# Designing a nanobody against acetyltransferase YpeA

The target is acetyltransferase YpeA from Hyphomicrobiales: MPVDVYQRISEENPFRAFLAALGENVLVAEIENHVVGLTAREDGDNHITDLWVDPDREGLGAGSALLHTLETRLSAKGYRIAKIDVAASNARALSLYQHRGYEIDWQERRFDPILQIELEKIGLSKTLKS

The starting nanobody, numbered sequentially along its chain, is: QVQLQESGGGLVQPGGSLTLSCAASGYTFGIFLMGWFRQAPGKENEGVAAILIRGGKTTYADSVKGRFTISRDNAKDTVYLRMNSLKPEDTAIYYCASLRISASGSTLKNYWGQGTQVTVSS

Here is the predicted structure of the unmutated complex.
């Protein structure tokens, strides 16, 4: 099943214009006009801040397509390393990252100021090819 | 379930300022994007400003760029819209909204506040 990755979602979502305007910082994966994945990064940073894949559509390549596109954009901007962190309990995301060539740099309990909880996190990085 | 509560609306003279607040409560896990929309009488709903929750990147409608600033206080789960140099055409009901991945992870969900009135008149 083909996975389309682009900077916007279908016209029915009221946030479509915002996602499009956030451009290089947000990618959307769709299959047959259904959003199956989202990812985000910050300007001036090689850190991927969010990655979500619809659990009902795992195994369709959305996560890999999103990571590939982000890594290509980071490499085009001159970054040599991509970084991501994940909750240690998220075995599916961890497996995806390791299959895509990410290596574990650290694992420790950290306070997440967005979630306001302490959790075991794993930080990963990948050397990007130019 | 996420609940969004706006505050800070009111009556202000042209050239004045207001700051709107939007407090998120309930399950805030999975909030990806928060933003402000507005609806003036007889007009379609318009996106005003949005912020990526973890990355902090912002975007603005052209009509408010340079006058409005969106920001987030991570400790309070609150998003602010600081509105300066207000004009009569900014008069509208302002709605806070969020785009969230559901707790099951199966869908994206939109959440909306009740709206707060901003009136700019001499």
């Amino acid at each position: 099943m083909p996975v389309d990755v682009y900077q916007r979602i279908s016209e029915e979502n009221p946030f479509r214009a915002f996602l499009a305007a956030l451009g290089e910082n947000v990618l959307v994966a769709e299959i047959e006009n259904h959003v199956v994945g989202l990812t985000a990064r910050e300007d001036g940073d090689n850190h991927i801040t969010d990655l979500w894949v619809d659990p009902d559509r795992e195994g369709l390549g959305a996560g890999s397509a999103l990571l590939h596109t982000l890594e290509t954009r980071l490499s085009a901007k001159g970054y040599r390393i991509a970084k991501i962190d994940v909750a240690a309990s998220n075995a599916r995301a961890l497996s995806l990252y390791q299959h895509r060539g990410y290596e574990i740099d650290w694992q420790e309990r950290r306070f997440d100021p967005i979630l306001q909880i302490e959790l075991e996190k794993i930080g990963l990085s990948k050397t990007l090819k130019s | 379930q996420v609940q969004l509560q706006e505050s800070g609306g009111g009556l202000v003279q042209p050239g004045g300022s207001l700051t709107l607040s939007c407090a998120a409560s309930g399950y805030t896990f999975g909030i990806f994007l928060m933003g402000w929309f507005r609806q003036a009488p007889g007009k379609e709903n318009e996106g005003v400003a949005a912020i990526l929750i973890r990355g902090g990147k912002t975007t603005y409608a052209d009509s408010v760029k340079g006058r409005f600033t969106i920001s987030r206080d991570n400790a309070k789960d609150t998003v602010y819209l600081r509105m300066n140099s207000l004009k009569p055409e900014d008069t509208a009901i302002y709605y806070c909204a969020s785009l969230r991945i559901s707790a099951s992870g199966s869908t994206l969900k939109n959440y909306w506040g009740q709206g707060t009135q901003v009136t700019v008149s001499s």

Every structure and binding outcome here comes from a computed prediction, not a measurement.

Step 1 combines F29M, S98N and G105P, and computed binding stays about the same. The binder loses Phe29's packing against the target's Leu115 and Ile117, along with Gly105's backbone hydrogen bond to target Trp52, while position 98 only grazes target Phe15 either way. The nanobody shifts and picks up contacts with target Leu38 and Val35, which may offset the losses. The starting design remains the parent sequence, the one on which the next mutations are made.

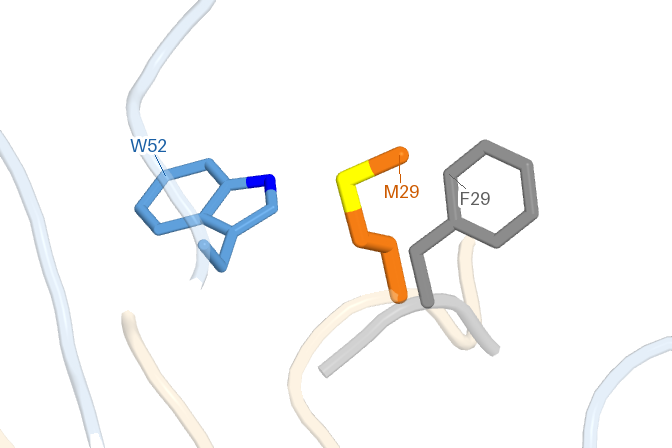
F29M with target Trp52, showing the old side chain in gray, the new one in orange and the target in blue. In every panel, a dashed line is a polar contact in that particular model; the text follows the consensus of the predictions, so the two can differ.

Step 2 tries R54H, G105L and S106E, giving a poorer predicted binder. In the parent sequence, Arg54 in CDR2 forms a salt bridge with target Asp50. Histidine is shorter and mostly uncharged, so it may not sustain that pairing, but the variant cannot be placed reliably and any of the mutations could be responsible.

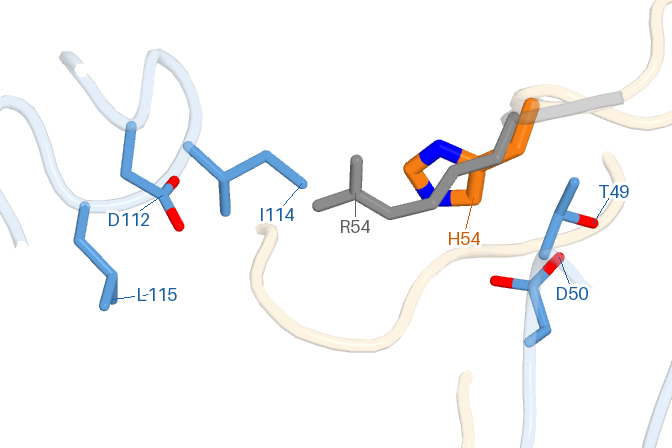
R54H with target Thr49, Asp50 and Asp112.

Step 3 makes F32Y, L33V and G56S, and computed binding goes down. The binder's Phe32, in CDR1, had rested against target Val26, Leu38, Ala40 and Asp50, and its neighbor Leu33 against target Phe15 and Leu19. Position 56 had no lasting contact. Adding a hydroxyl and shortening a side chain could both disturb this mostly oily patch, though there is no dependable model of the new complex to check.

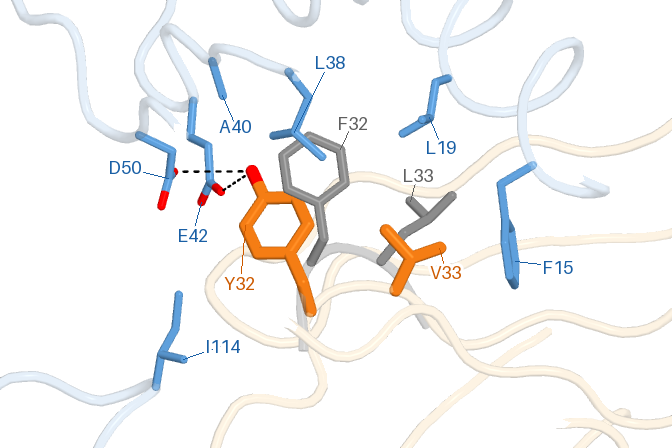
F32Y and L33V with target Phe15, Leu19, Leu38 and Ala40.

Step 4 is A97V alone, which is expected to be a weaker binder. Ala97, at the base of CDR3, touches target Phe15. Valine adds two methyl groups, and the prediction no longer settles on a binding mode, suggesting that there is little spare room here.

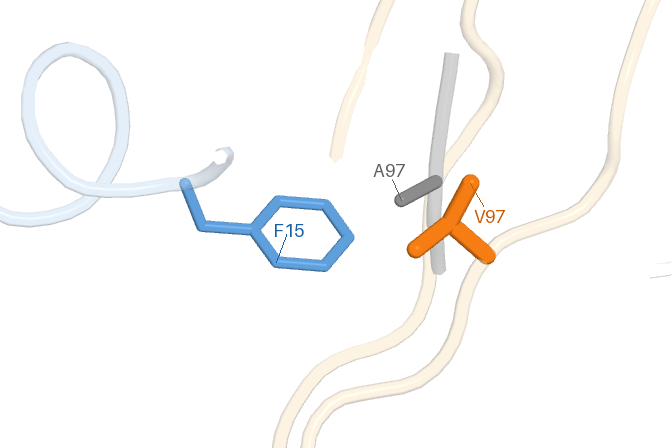
A97V beside target Phe15.

With L33S in step 5, computed binding falls. Small, polar serine is poorly equipped to cover target Phe15 and Leu19 as the binder's leucine does. The variant's placement is uncertain, but this single mutation suggests that hydrophobic bulk at position 33 matters.

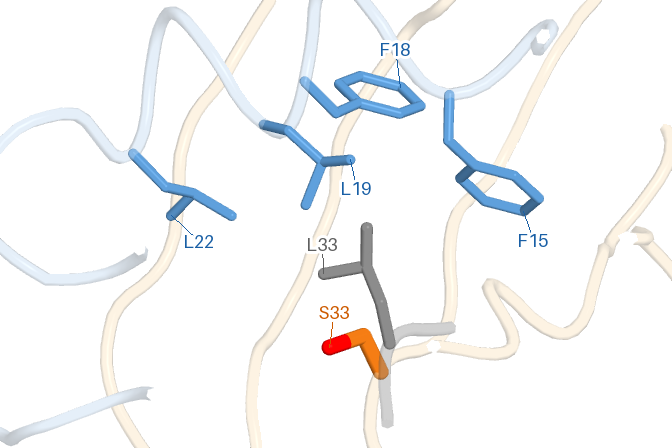
L33S overlaid on the parent sequence's pose, with target Phe15, Phe18, Leu19 and Leu22.

Step 6 brings F29Y, G105V and S106D, and the result is a better predicted binder. The binder's Tyr29 keeps contact with target Leu115 but not Ile117, and its Ile53 now meets target Ile114. In CDR3, neither Val105 nor Asp106 holds a steady contact, and the hydrogen bond to target Trp52 is gone. These contacts do not readily explain the gain, and no single mutation can be credited. All three pass into the new parent sequence.

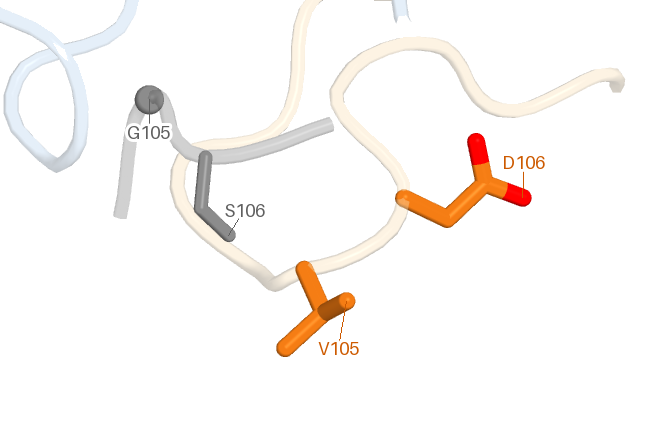
G105V and S106D, with no target residue near enough to draw.

Step 7, T59N, is inferior by the score. Thr59 in CDR2 lies against both Phe18 and Leu22 on a target helix, whereas asparagine keeps only Phe18. Threonine's methyl group probably suits that nonpolar surface better than an amide does. The binder's Phe32 and Leu52 also lose some packing, and new polar contacts with target Glu42 and Asn13 apparently do not compensate.

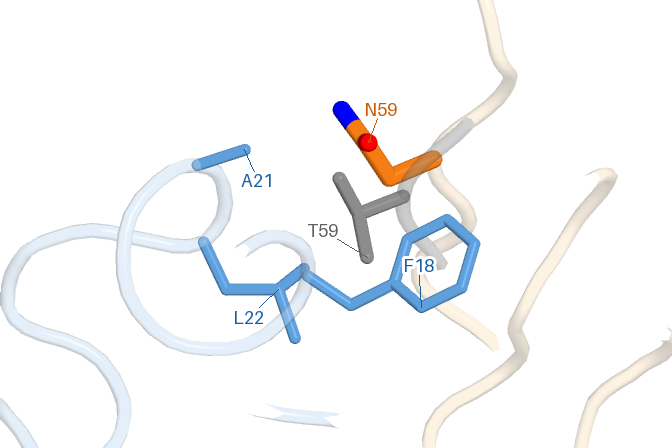
T59N with target Phe18, Ala21 and Leu22.

Step 8 combines L52G, L99V and S102R, and computed binding drops sharply. The binder's Leu52 had covered target Leu22 and Val26, and its Leu99 had met target Phe15, while position 102 had no regular partner. Cutting back two hydrophobic contacts at once is a plausible cause, although no trustworthy pose emerges and the arginine may contribute.

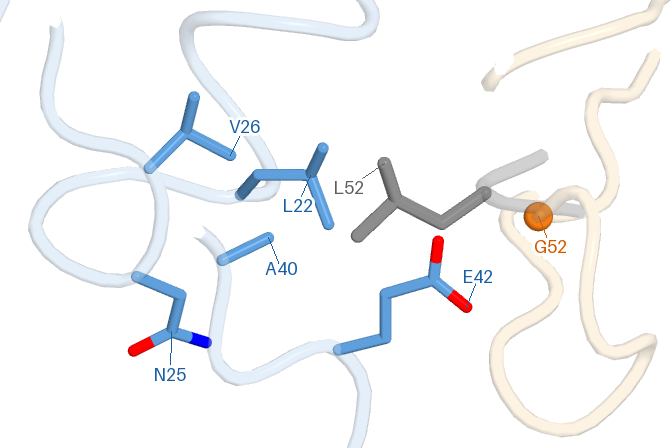
L52G with target Leu22, Asn25 and Val26.

Step 9 makes I101K, and computed binding rises sharply. Ile101 in CDR3 had leaned on target Leu38 and Trp52. Lysine instead runs along target Val26, Leu38 and Ala40 and forms salt bridges with target Glu42 and Asp50. It seems to suit the site because its hydrocarbon stem can cross a hydrophobic surface while its charged tip reaches the acids beyond.

The nanobody also shifts. Its Phe32 leaves target Leu38 and Ala40 and gains Leu19, its Leu33 gains target Leu22, and its Tyr29 lets go of target Leu115. I101K joins the parent sequence, making this arrangement the new point of comparison.

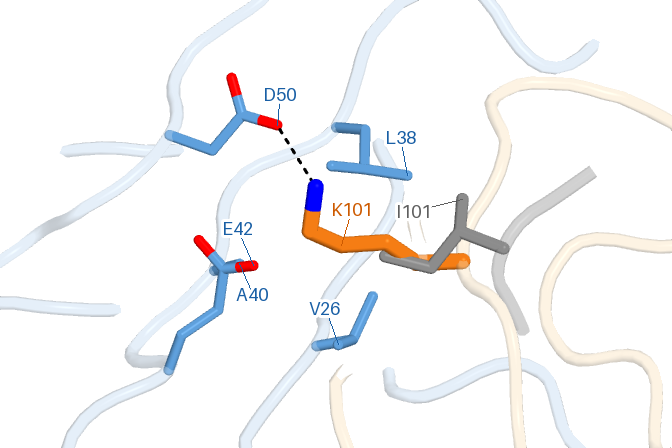
I101K with target Val26, Leu38, Ala40, Glu42 and Asp50.

Step 10 changes CDR2 with L52Y, R54G and T58E, producing a far poorer predicted binder. In the parent sequence, Leu52 contacts target Leu22 and Asn25, and Arg54 now pairs with target Asp43. Glycine cannot make that salt bridge, tyrosine may crowd the helix, and glutamate adds negative charge to a loop facing acidic residues. With no reliable placement, these remain possibilities.

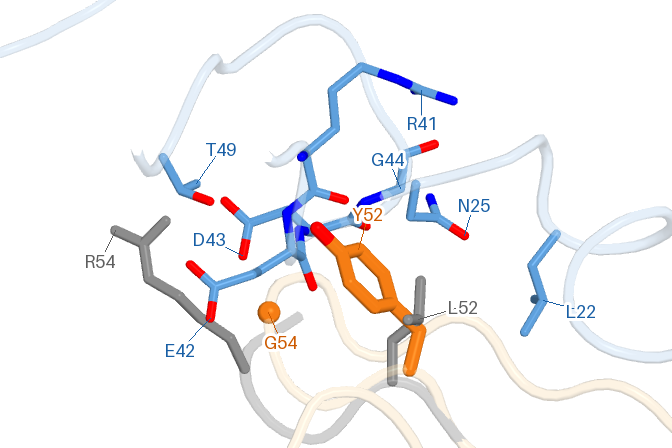
L52Y and R54G overlaid on the parent sequence's pose, with target Leu22, Asn25, Glu42 and Asp43.

Step 11, with K57H, S102K and L108D, is expected to be a much weaker binder. The binder's Lys57 had packed against target Leu22 and hydrogen bonded to the backbone of target Gly44, but histidine only brushes that region. Leu108 in CDR3 had nestled against target Gln7, Ile9 and Val26, a partly hydrophobic site that aspartate fails to hold. Position 102 stays peripheral and the pose moves, so either loss could matter.

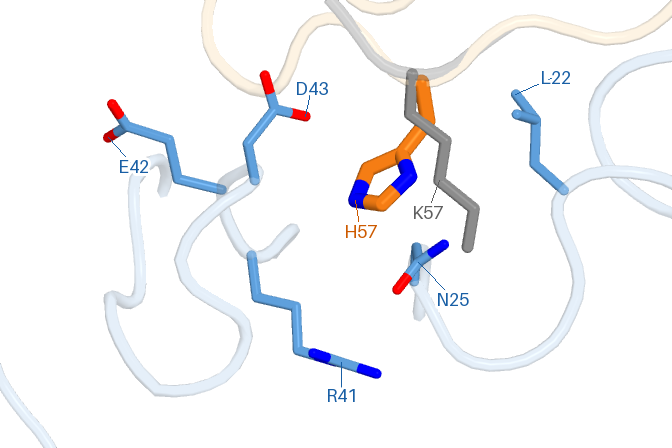
K57H with target Leu22, Asn25, Arg41, Glu42 and Asp43.

Step 12 introduces L33A, G55S and L108P, and it is far inferior by the score. The binder's Ser55 still offers a hydrogen bond to target Asp43. However, its Ala33 scarcely reaches target Phe15, where leucine had spanned Phe15, Leu19 and Leu22, and its Pro108 makes no sustained contact. The two missing leucines are the likeliest explanation.

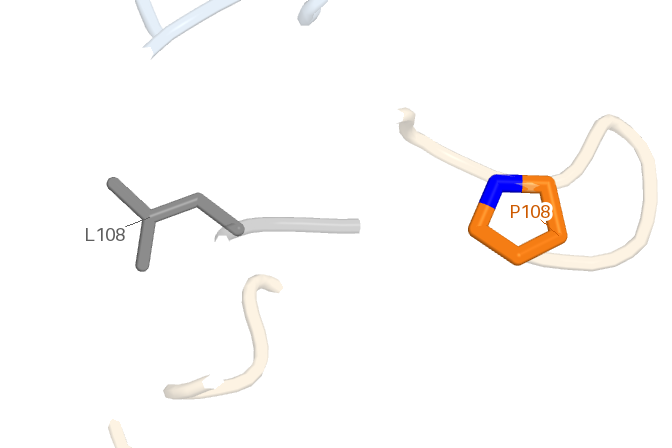
L108P, with no target residue within drawing distance.

In step 13, R54Q alone sends computed binding steeply down. The binder's Arg54 had lain against target Glu42, Asp43 and Thr49, with a salt bridge to Asp43. Neutral glutamine merely skims target Thr49 and Asp50, the nanobody moves, and its Gly55 loses a backbone hydrogen bond to target Asp43. Arginine's charge and reach appear to anchor CDR2 on this acidic loop.

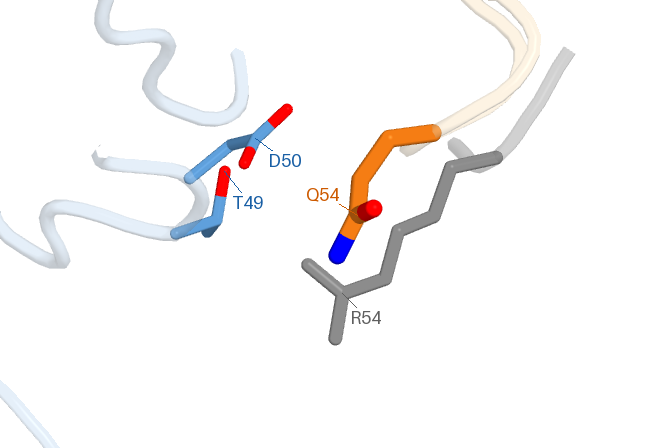
R54Q with target Thr49 and Asp50.

Step 14 tests L108P by itself and yields a much poorer predicted binder. Proline gives up target Gln7, Ile9 and Val26 for a glancing touch on Asn13. The binder's Lys101, Ala103 and Thr107 lose packing too, so Leu108 may help seat the rest of CDR3, or proline may distort the loop. This mutation is enough for a large loss without its companions from step 12.

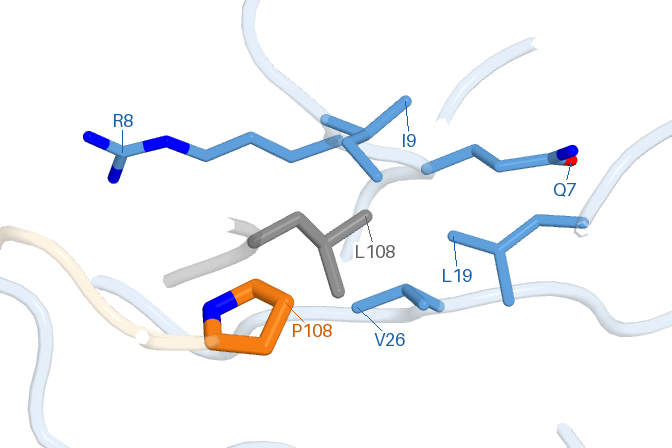
L108P with target Gln7, Arg8, Ile9 and Val26.

Step 15 combines L33V, L108W and N110W, and computed binding falls a long way. Besides replacing two well-packed leucines, it removes the binder's Asn110, which hydrogen bonds to target Asn13 and touches target Phe15. Two tryptophans may be too bulky here, but the modelled complex is too uncertain to separate crowding from the shortening at position 33.

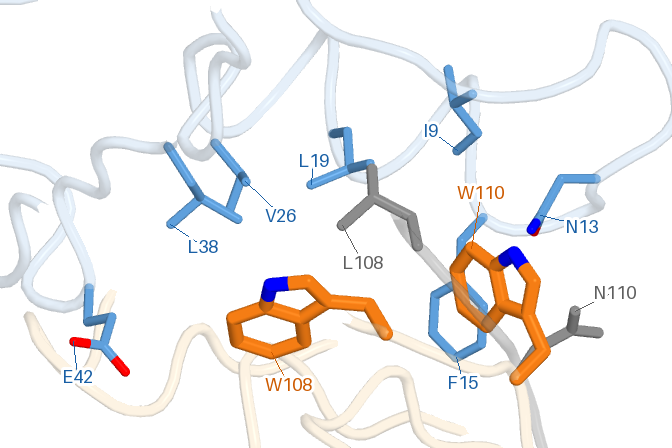
L108W and N110W overlaid on the parent sequence's pose, with target Ile9, Asn13, Phe15 and Val26.

Step 16 makes L99N, S102G and L108M, and the variant is expected to be a far weaker binder. The binder's Leu99 had sat against target Phe15 and Leu19, where a polar amide is probably a poor substitute. Glycine could also loosen CDR3, and methionine may fit differently from leucine. No convincing pose is available to distinguish these effects.

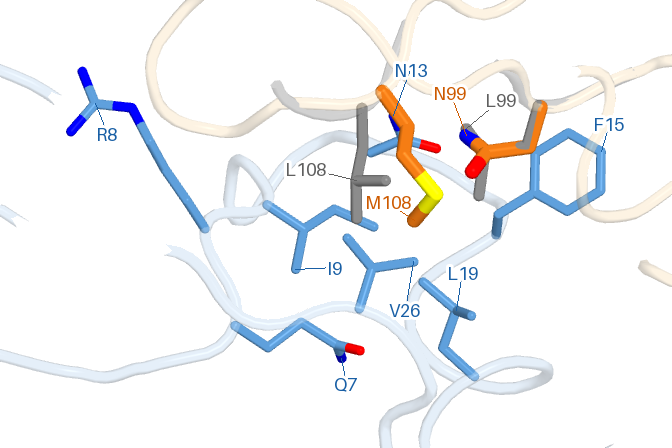
L99N and L108M overlaid on the parent sequence's pose, with target Ile9, Phe15, Leu19 and Val26.

Step 17, L33Y, is far inferior by the score. Tyrosine retains target Phe15, Leu19 and Leu22 and even adds Phe18. Yet in CDR2, Leu52 loses target Asn25, Lys57 loses its hydrogen bond to target Gly44, and Thr59 loses target Leu22. The larger ring may prop the neighboring loop away, a reminder that more contact at one position can accompany a worse fit overall.

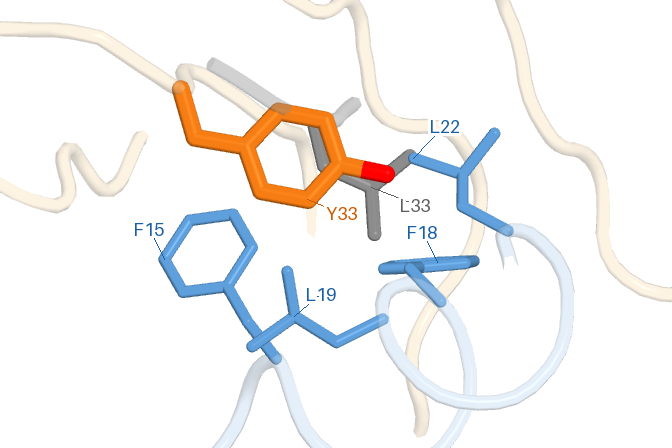
L33Y with target Phe15, Phe18, Leu19 and Leu22.

The best design overall comes from step 9 and carries F29Y, I101K, G105V and S106D. It is a far better predicted binder than the start, with moderate confidence in its modelled interface. Its sequence is: QVQLQESGGGLVQPGGSLTLSCAASGYTYGIFLMGWFRQAPGKENEGVAAILIRGGKTTYADSVKGRFTISRDNAKDTVYLRMNSLKPEDTAIYYCASLRKSASVDTLKNYWGQGTQVTVSS

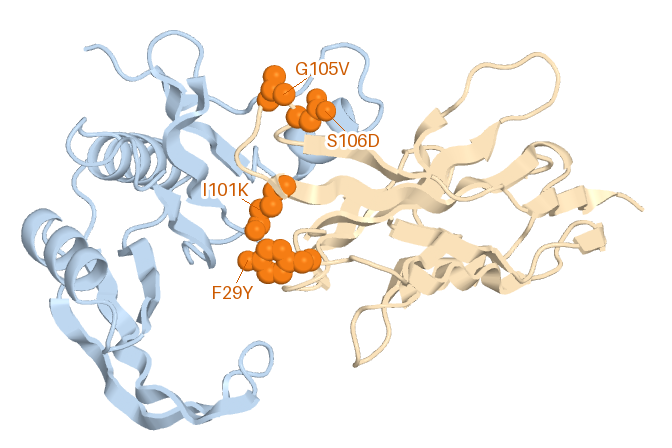
The final complex, with the target in pale blue, the binder in pale orange and the mutated side chains as orange spheres.

Against YpeA, the predictions favor a closely fitted hydrophobic face over the target's Phe15, Phe18, Leu19 and Leu22. The binder supplies it through Phe32, Leu33, Leu52, Thr59, Ala97 and Leu99, with help from framework Phe37. Size seems to matter as much as oiliness: leucine at 33 beats both serine and tyrosine, and alanine at 97 beats valine. Leucine is also favored at binder position 108, against target Gln7, Ile9 and Val26.

Beside that face, the predictions favor long, positively charged side chains, with binder Lys101 reaching target Glu42 and Asp50 and binder Arg54 pairing with target Asp43. They argue against removing the charge at 54, putting proline at 108, or making the hydrophobic contact residues smaller, bulkier or more polar.